# Fitting an antibody to the surface of gacY

The surface this antibody Fv covers is a patch of helices and loops on gacY, a Rho GTPase-activating protein from Dictyostelium discoideum. It mixes basic, small polar and hydrophobic side chains. All structures and binding effects here are inferred by computation rather than measured.

Target sequence: APLEDVINRPDNPGEIPVLFEKGIAYLSRRGLQVEGLFRLSGANSQIKSLRQGFDQGEDVDLEDVEDVHTVAGLLKLYLRELPSPLFPFDLYSSFIEISKGEQTKPQKVESLKLLLSLLPPANKALSKHLFKFLGKVIENSSVNKMNSVNLSIVFAPNLLKDKEGNVMDAVADAQFVNQVVQLILDNINILF

Starting antibody: VH: QVQLVQSGAEVKKPGSSVKVSCKASGGTFSDYAMNWVRQAPGQGLEWIGQIIPIFGTANYNAKFQGRVTITVDKSTTTAYMELSSLRSEDTAVYFCARGPYDFWSGYFDYWGQGTTVTVSS VL: DIQMTQSPSSLSASVGDRVTITCKASQDISSYVAWYQQKPGKAPKFLIYAASSLQSGVPDRFSGSGSGTDFTLTISSLQPEDFATYFCQQYDSYPYTFGQGTKLEIK

In silico complex, binder last:
Amino acid sequence: APLEDVINRPDNPGEIPVLFEKGIAYLSRRGLQVEGLFRLSGANSQIKSLRQGFDQGEDVDLEDVEDVHTVAGLLKLYLRELPSPLFPFDLYSSFIEISKGEQTKPQKVESLKLLLSLLPPANKALSKHLFKFLGKVIENSSVNKMNSVNLSIVFAPNLLKDKEGNVMDAVADAQFVNQVVQLILDNINILF
Amino acid sequence: QVQLVQSGAEVKKPGSSVKVSCKASGGTFSDYAMNWVRQAPGQGLEWIGQIIPIFGTANYNAKFQGRVTITVDKSTTTAYMELSSLRSEDTAVYFCARGPYDFWSGYFDYWGQGTTVTVSS
Amino acid sequence: DIQMTQSPSSLSASVGDRVTITCKASQDISSYVAWYQQKPGKAPKFLIYAASSLQSGVPDRFSGSGSGTDFTLTISSLQPEDFATYFCQQYDSYPYTFGQGTKLEIK
Repeated sequence: APLEDVINRPDNPGEIPVLFEKGIAYLSRRGLQVEGLFRLSGANSQIKSLRQGFDQGEDVDLEDVEDVHTVAGLLKLYLRELPSPLFPFDLYSSFIEISKGEQTKPQKVESLKLLLSLLPPANKALSKHLFKFLGKVIENSSVNKMNSVNLSIVFAPNLLKDKEGNVMDAVADAQFVNQVVQLILDNINILF
Repeated sequence: QVQLVQSGAEVKKPGSSVKVSCKASGGTFSDYAMNWVRQAPGQGLEWIGQIIPIFGTANYNAKFQGRVTITVDKSTTTAYMELSSLRSEDTAVYFCARGPYDFWSGYFDYWGQGTTVTVSS
Repeated sequence: DIQMTQSPSSLSASVGDRVTITCKASQDISSYVAWYQQKPGKAPKFLIYAASSLQSGVPDRFSGSGSGTDFTLTISSLQPEDFATYFCQQYDSYPYTFGQGTKLEIK
């Protein structure tokens, strides 16, 4: 379902999907010190089962989940399956041009600030919650081994993609997709 | 078109190490996970571990943790598996096998021809 | 670790027969099962993913079914080239594990 539809459901009281709210809360308590968070995989069947529970409006209790990587996987799966990516299709080339450009990093950060301000309200809210949490993951990278480079590789393909991507152009663009997400991750306090 | 070509057979003494290579061609090397699987004579298949080239990090079956090192050389599109402190029980055919990087797709769609490692005194 | 138990360990059948091989997981793995064919002296050949999805180029006499803990591989009309050992594999969670194999012998 589209992100706007999810946040407007009666069973979703907050500004972001309840799946994300509960997932971030769980990972804030149990995940920050876990090696390979978001890079390693949880049990796929459990991730699918949890997703179905949230989709059906059930009051899913993540406290019963033993494997931290299952909850991390749930968040990645949600982002991956959005009908329109968190960073929408029509902004894809704008994001890529920032990473390809010859501007200084401070200039690129200012461009990102403007571009992120153009996100729809639901996308902006979810982005803020996600990236603030990822900032906490980075703060603990000496233990969890997940720095901004690693997180950009994991999250970039889940956050933005070209609607009509050419395979050869997609290979060439992959580095720039990763780079722009890394730049966001390196500047969370400024951008959110 | 995708091919995985492994190094030749090895005969080793107990306590030594072996390093098996697996050269990939005919595809995008960095978009896949490279796995190592072994098969002892008359036995089933056993997953040793994998490396995901874009991260450059490996995940190991706990049974082999501490004895196995899986690496990749992106410039030659070659993966390596080094197994140390060899025992007679390590006698097996060692396969490299590729799967999609997507963790929801942990199957192995292409396999190398296998490398026989014999550990005997 | 998730244990995958195959049955039977071996079976004999004639060309044209319908054969069924089963695989049981020690816990619910949804549909995260693949099947492989291995001929003597050769590497395994990938047949089926997601319990029932047939890989491109695999003859349609092969099919898979199941969800949860119980899975089957079926060959609807056995051919001489189907003599091989068949393995199931779970990819629900690490470590990936395989069944012990089922040797299919053609009478």

Numbering is sequential along each chain, and antibody residues are marked heavy or light. Initially, heavy I54 and F55 rest against target I153, CDR-H3 spans target S41, N44, L77 and R80, and the light chain meets target A43, N44 and S45. Each variant is built from and compared with the template, the best design so far.

## CDR-H3 at the middle of the site

Variant 1. Heavy P100 makes no lasting target contact. Is binding up, down or flat after heavy P100→Y?

Prediction: Flat, so the template stays. The tyrosine reaches target V167 and M168, but the antibody shifts and gives up packing at target I153, S41 and N44. The gains and losses may cancel.

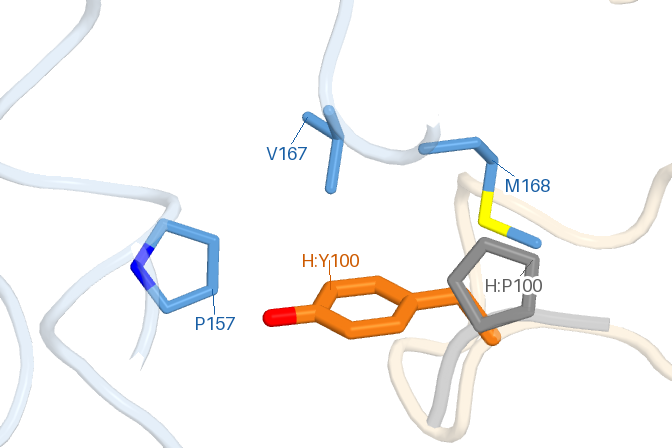
Heavy P100→Y near target P157, V167 and M168, with the old binder overlaid on the new pose, the old side chain gray, the new one orange and target residues blue. Each close-up shows one of several predicted models, with close polar atoms joined by dashes; some don't hold up in repeat predictions, and the text doesn't count them.

Variant 2. Neither heavy G99 nor P100 steadily touches the target. What is the net effect of heavy G99→P/P100→Y?

Prediction: A large net loss in binding, and the template stays. The antibody cannot be placed reliably. Since the tyrosine alone is tolerated, the likely trouble is adding a rigid proline beside it, where glycine allowed the loop to bend.

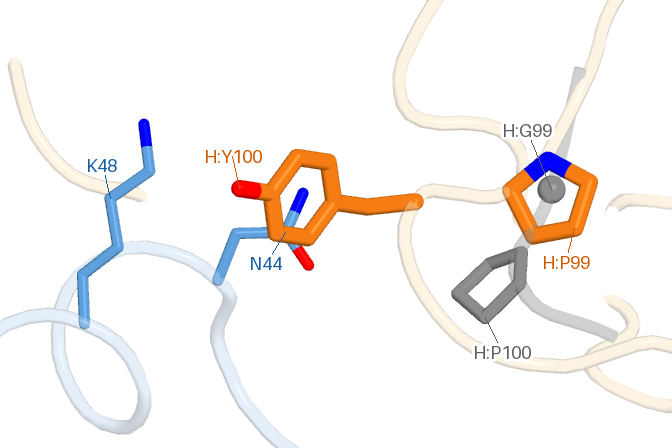
Heavy G99→P/P100→Y with target N44 and K48, the old binder overlaid on the new pose.

Variant 3. Heavy Y101 grazes target I153, and heavy D102 forms a salt bridge with target R80. Does heavy Y101→E/D102→Y make the antibody less sticky?

Prediction: Yes, far less sticky, and the pair is dropped. No dependable pose emerges, so contacts cannot explain the loss or assign it to either mutation.

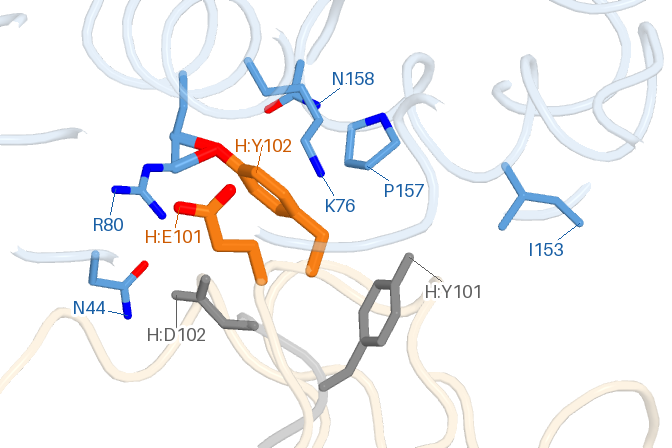
Heavy Y101→E/D102→Y with target K76, R80, I153 and P157.

Variant 4. Beside the heavy D102 salt bridge, heavy F103 lies against target S41 and makes a backbone hydrogen bond to target N44. Heavy W104 covers target N44, L77 and R80, while heavy S105 has no steady partner. Is heavy D102→Y/F103→D/W104→F/S105→W predicted to be the better binder?

Prediction: Yes, predicted better, and it becomes the template. Heavy D103 forms a salt bridge with target K76 and a hydrogen bond with target S41. Heavy F104 keeps the tryptophan's partners and adds target I47 and K48, while heavy Y102 and W105 only skim the surface. A relocated acid and a smaller ring plausibly suit this basic, partly hydrophobic patch, though no mutation can be credited alone.

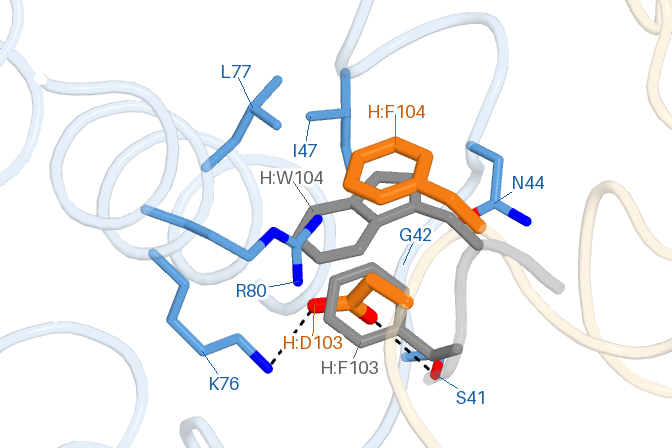
Heavy F103→D/W104→F among target S41, N44, I47, K76, L77 and R80.

## The flanks at CDR-H1 and CDR-L1

Variant 5. Heavy D31 brushes target V171, and heavy G106 has no regular contact. With heavy D31→Y/G106→E, does the antibody hold on any differently?

Prediction: Not really, and the template stands. Heavy Y31 meets target A174 and hydrogen-bonds to target N178, while heavy E106 finds no steady partner. Losses elsewhere, including the hydrogen bond from heavy T57 to target R39, may offset the gains.

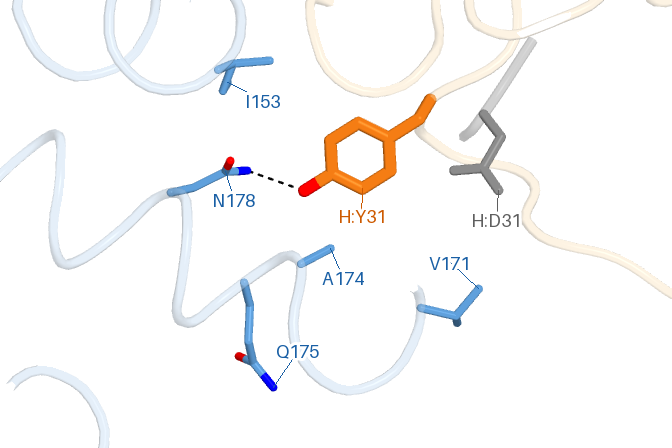
Heavy D31→Y near target I153, V171, A174 and N178.

Variant 6. The template still has heavy D31 just touching target V171. Should heavy D31→Y on its own be avoided?

Prediction: Not necessarily; it is neutral and is not kept. The tyrosine again reaches target A174 and N178, but the pose shifts and heavy F104 loses its contacts with target N44. The larger residue seems to trade one set of contacts for another.

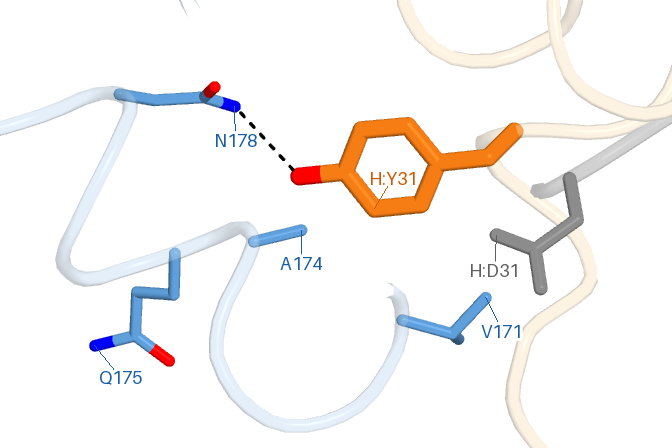
Heavy D31→Y beside target V171, A174, Q175 and N178.

Variant 7. Light S30 sits against target S45. Up, down or flat: binding after light S30→Y?

Prediction: Sharply down, so the serine stays. There is no trustworthy pose to inspect, but an aromatic ring may be too bulky where the light chain approaches this helix.

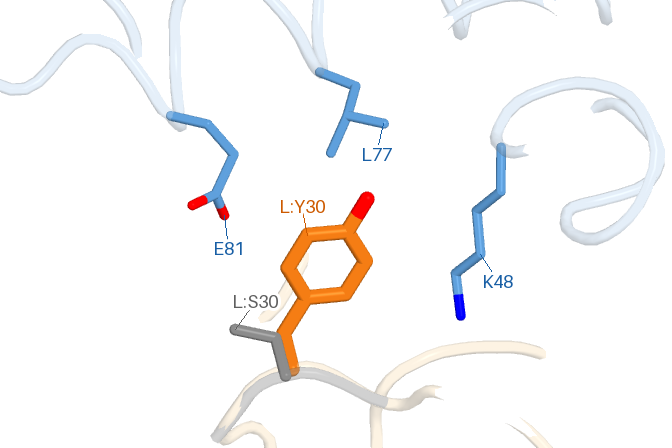
Light S30→Y with target K48, L77 and E81, the old binder overlaid on the new pose.

## The ends of CDR-H3

Variant 8. Heavy D31 grazes target V171, heavy W105 grazes target N44, and heavy G106 has no steady partner. What is the net effect of heavy D31→Y/W105→S/G106→E?

Prediction: No net effect on binding, leaving the template unchanged. Heavy Y31 hydrogen-bonds to target N178, and heavy E106 to target S41 and N44, while heavy S105 makes no lasting contact. The contacts do not explain why these bonds bring no gain.

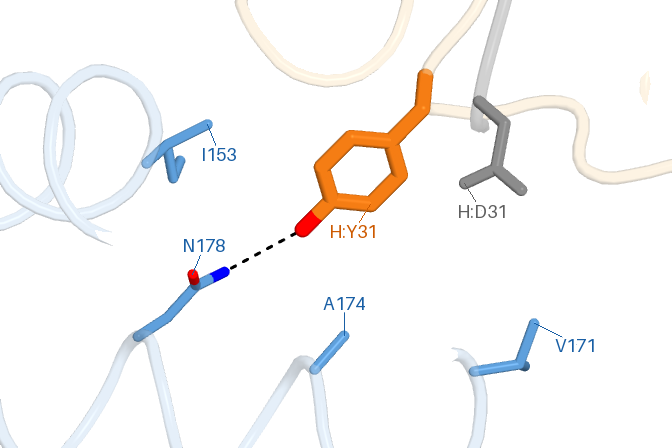
Heavy D31→Y with target I153, V171, A174 and N178.

Variant 9. Heavy G99 and G106 lack steady contacts, and heavy W105 only brushes target N44. Does heavy G99→T/W105→S/G106→E make the antibody less sticky?

Prediction: No, about equally sticky, and the template stays. Heavy E106 again bonds to target S41 and N44, while heavy T99 and S105 have no regular partners. Heavy F104 gains target G73 but loses target N44 and K48, perhaps offsetting the new bonds.

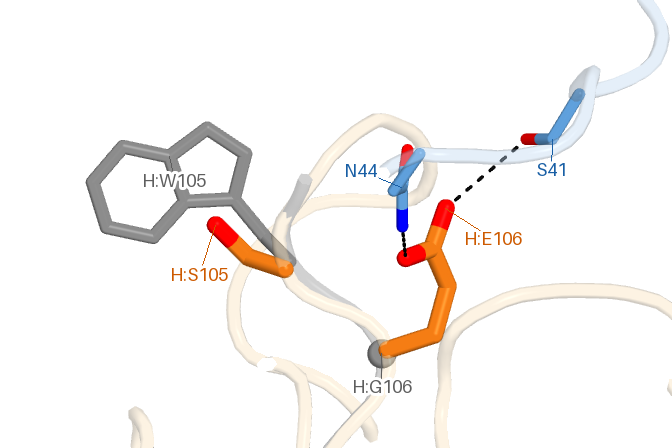
Heavy W105→S/G106→E beside target S41 and N44.

Variant 10. Heavy G106 has no side chain and no lasting target contact. Is heavy G106→E alone predicted to give the better binder?

Prediction: Yes, predicted better, and this is the new template. The glutamate hydrogen-bonds to target S41 and N44, whose hydroxyl and amide groups suit a carboxylate. It probably helps here because, unlike in the earlier combinations, no existing contact is lost.

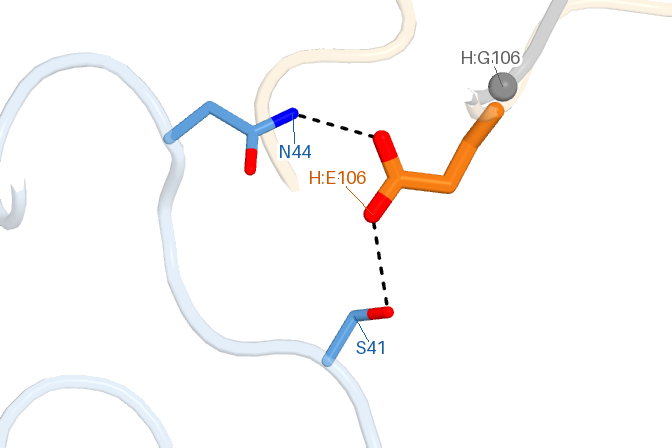
Heavy G106→E beside target S41 and N44.

Variant 11. Heavy E106 now bonds to target S41 and N44. If we swap in heavy E106→S, does the antibody hold on any differently?

Prediction: Yes, it loses much of its hold, and glutamate is retained. No reliable pose is found. Serine is probably too short to make the same bonds, but that cannot explain the whole drop, since glycine is tolerated here.

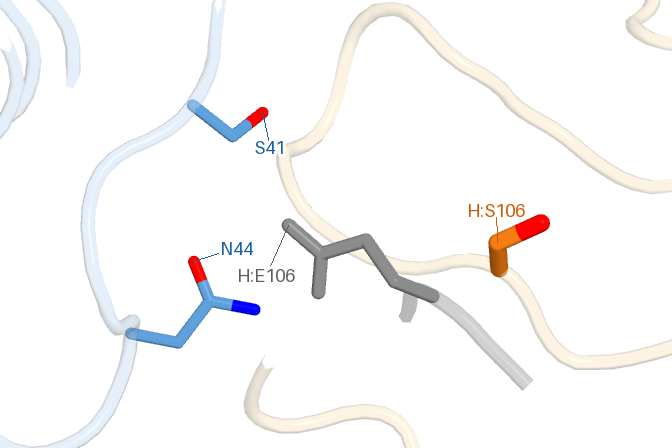
Heavy E106→S with target S41 and N44.

## CDR-H1 and the third loops of both chains

Variant 12. In this template, heavy D31, G99 and W105 all lack steady target contacts. Should heavy D31→Y/G99→T/W105→S be avoided?

Prediction: No, it boosts modelled binding and becomes the template. The pose shifts, and heavy Y31 lies against target I153 and P157 while hydrogen-bonding to target N178. Heavy T99 and S105 make no lasting contacts. Heavy F104 exchanges target N44 and K48 for G73 and K76, and heavy Y101 gains target R80. The three mutations may together seat the new tyrosine on more hydrophobic surface, but their shares cannot be separated.

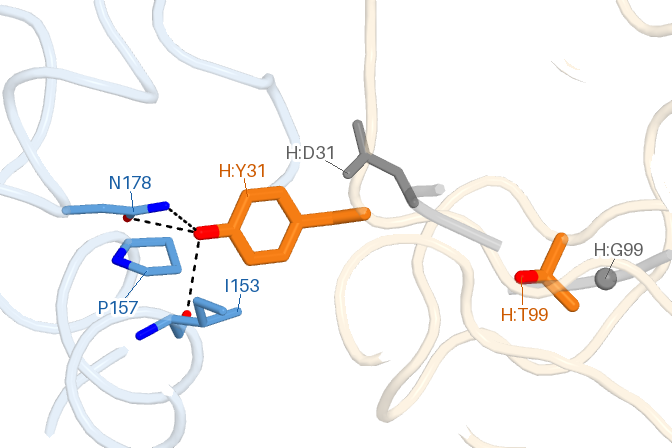
Heavy D31→Y/G99→T with target I153, P157 and N178.

Variant 13. Heavy Y31 touches target I153 and P157 and bonds to target N178. Is binding up, down or flat after heavy Y31→M?

Prediction: Down, so tyrosine stays. Methionine keeps target I153 but loses the other two partners. In this pose, the site apparently prefers a flat ring tipped with a hydroxyl to a flexible hydrophobic chain.

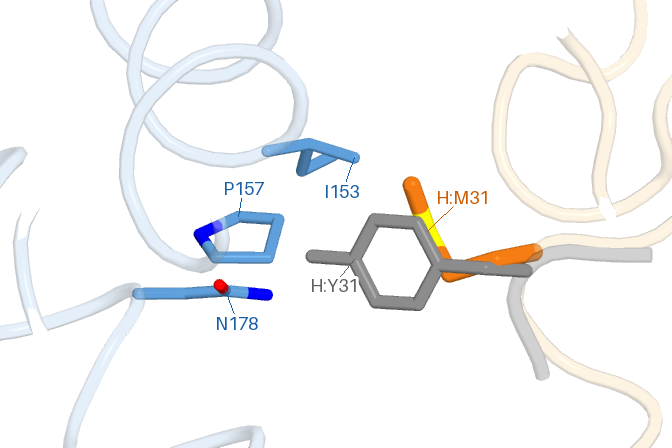
Heavy Y31→M near target I153, P157 and N178.

Variant 14. Heavy Y31 has those same partners, while light D92 hydrogen-bonds to the backbone of target N44 and S45 and to the S45 side chain. What is the net effect of heavy Y31→R/light D92→L?

Prediction: A large net loss in binding, and neither mutation is kept. The pose is uncertain. Leucine cannot make aspartate's side-chain hydrogen bonds, and arginine brings charge to a largely hydrophobic spot, so either or both could be responsible.

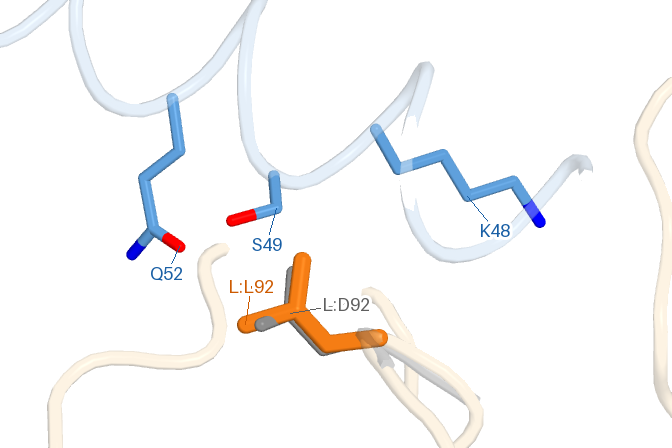
Light D92→L with target K48, S49 and Q52, the old binder overlaid on the new pose.

## The whole interface

The best design is variant 12, predicted to bind far better than the start, with a confidently modelled interface. It carries heavy D31→Y/G99→T/D102→Y/F103→D/W104→F/G106→E. Heavy position 105 is serine again, and the light chain is unchanged.

Final antibody: VH: QVQLVQSGAEVKKPGSSVKVSCKASGGTFSYYAMNWVRQAPGQGLEWIGQIIPIFGTANYNAKFQGRVTITVDKSTTTAYMELSSLRSEDTAVYFCARTPYYDFSEYFDYWGQGTTVTVSS VL: DIQMTQSPSSLSASVGDRVTITCKASQDISSYVAWYQQKPGKAPKFLIYAASSLQSGVPDRFSGSGSGTDFTLTISSLQPEDFATYFCQQYDSYPYTFGQGTKLEIK

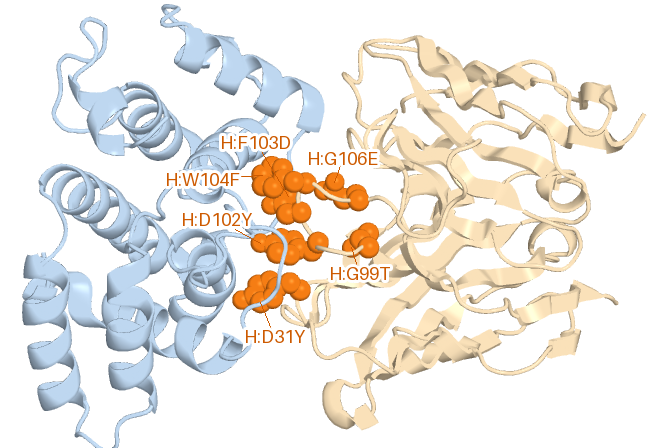
The final complex, with the target pale blue, the antibody pale orange and side chains that differ from the start as orange spheres.

The predictions favor acids at heavy 103, facing target S41 and K76, and heavy 106, facing target N44. Between them, phenylalanine at heavy 104 covers target I47, G73, K76, L77 and R80. Hydrophobic heavy I54 and F55 meet target I153, and in the final setting heavy 31 prefers tyrosine, which both packs there and bonds to target N178. Small light S30, aromatic light Y32 and hydrogen-bonding light D92 hold the area around target N44 and S45.

The predictions disfavor tyrosine at light 30, serine at heavy 106 and methionine at heavy 31. They also disfavor proline at heavy 99, glutamate at heavy 101, arginine at heavy 31 and leucine at light 92, though each of these appears only in a pair. A new contact does not ensure a predicted gain, so judge it alongside what happens across the rest of the interface.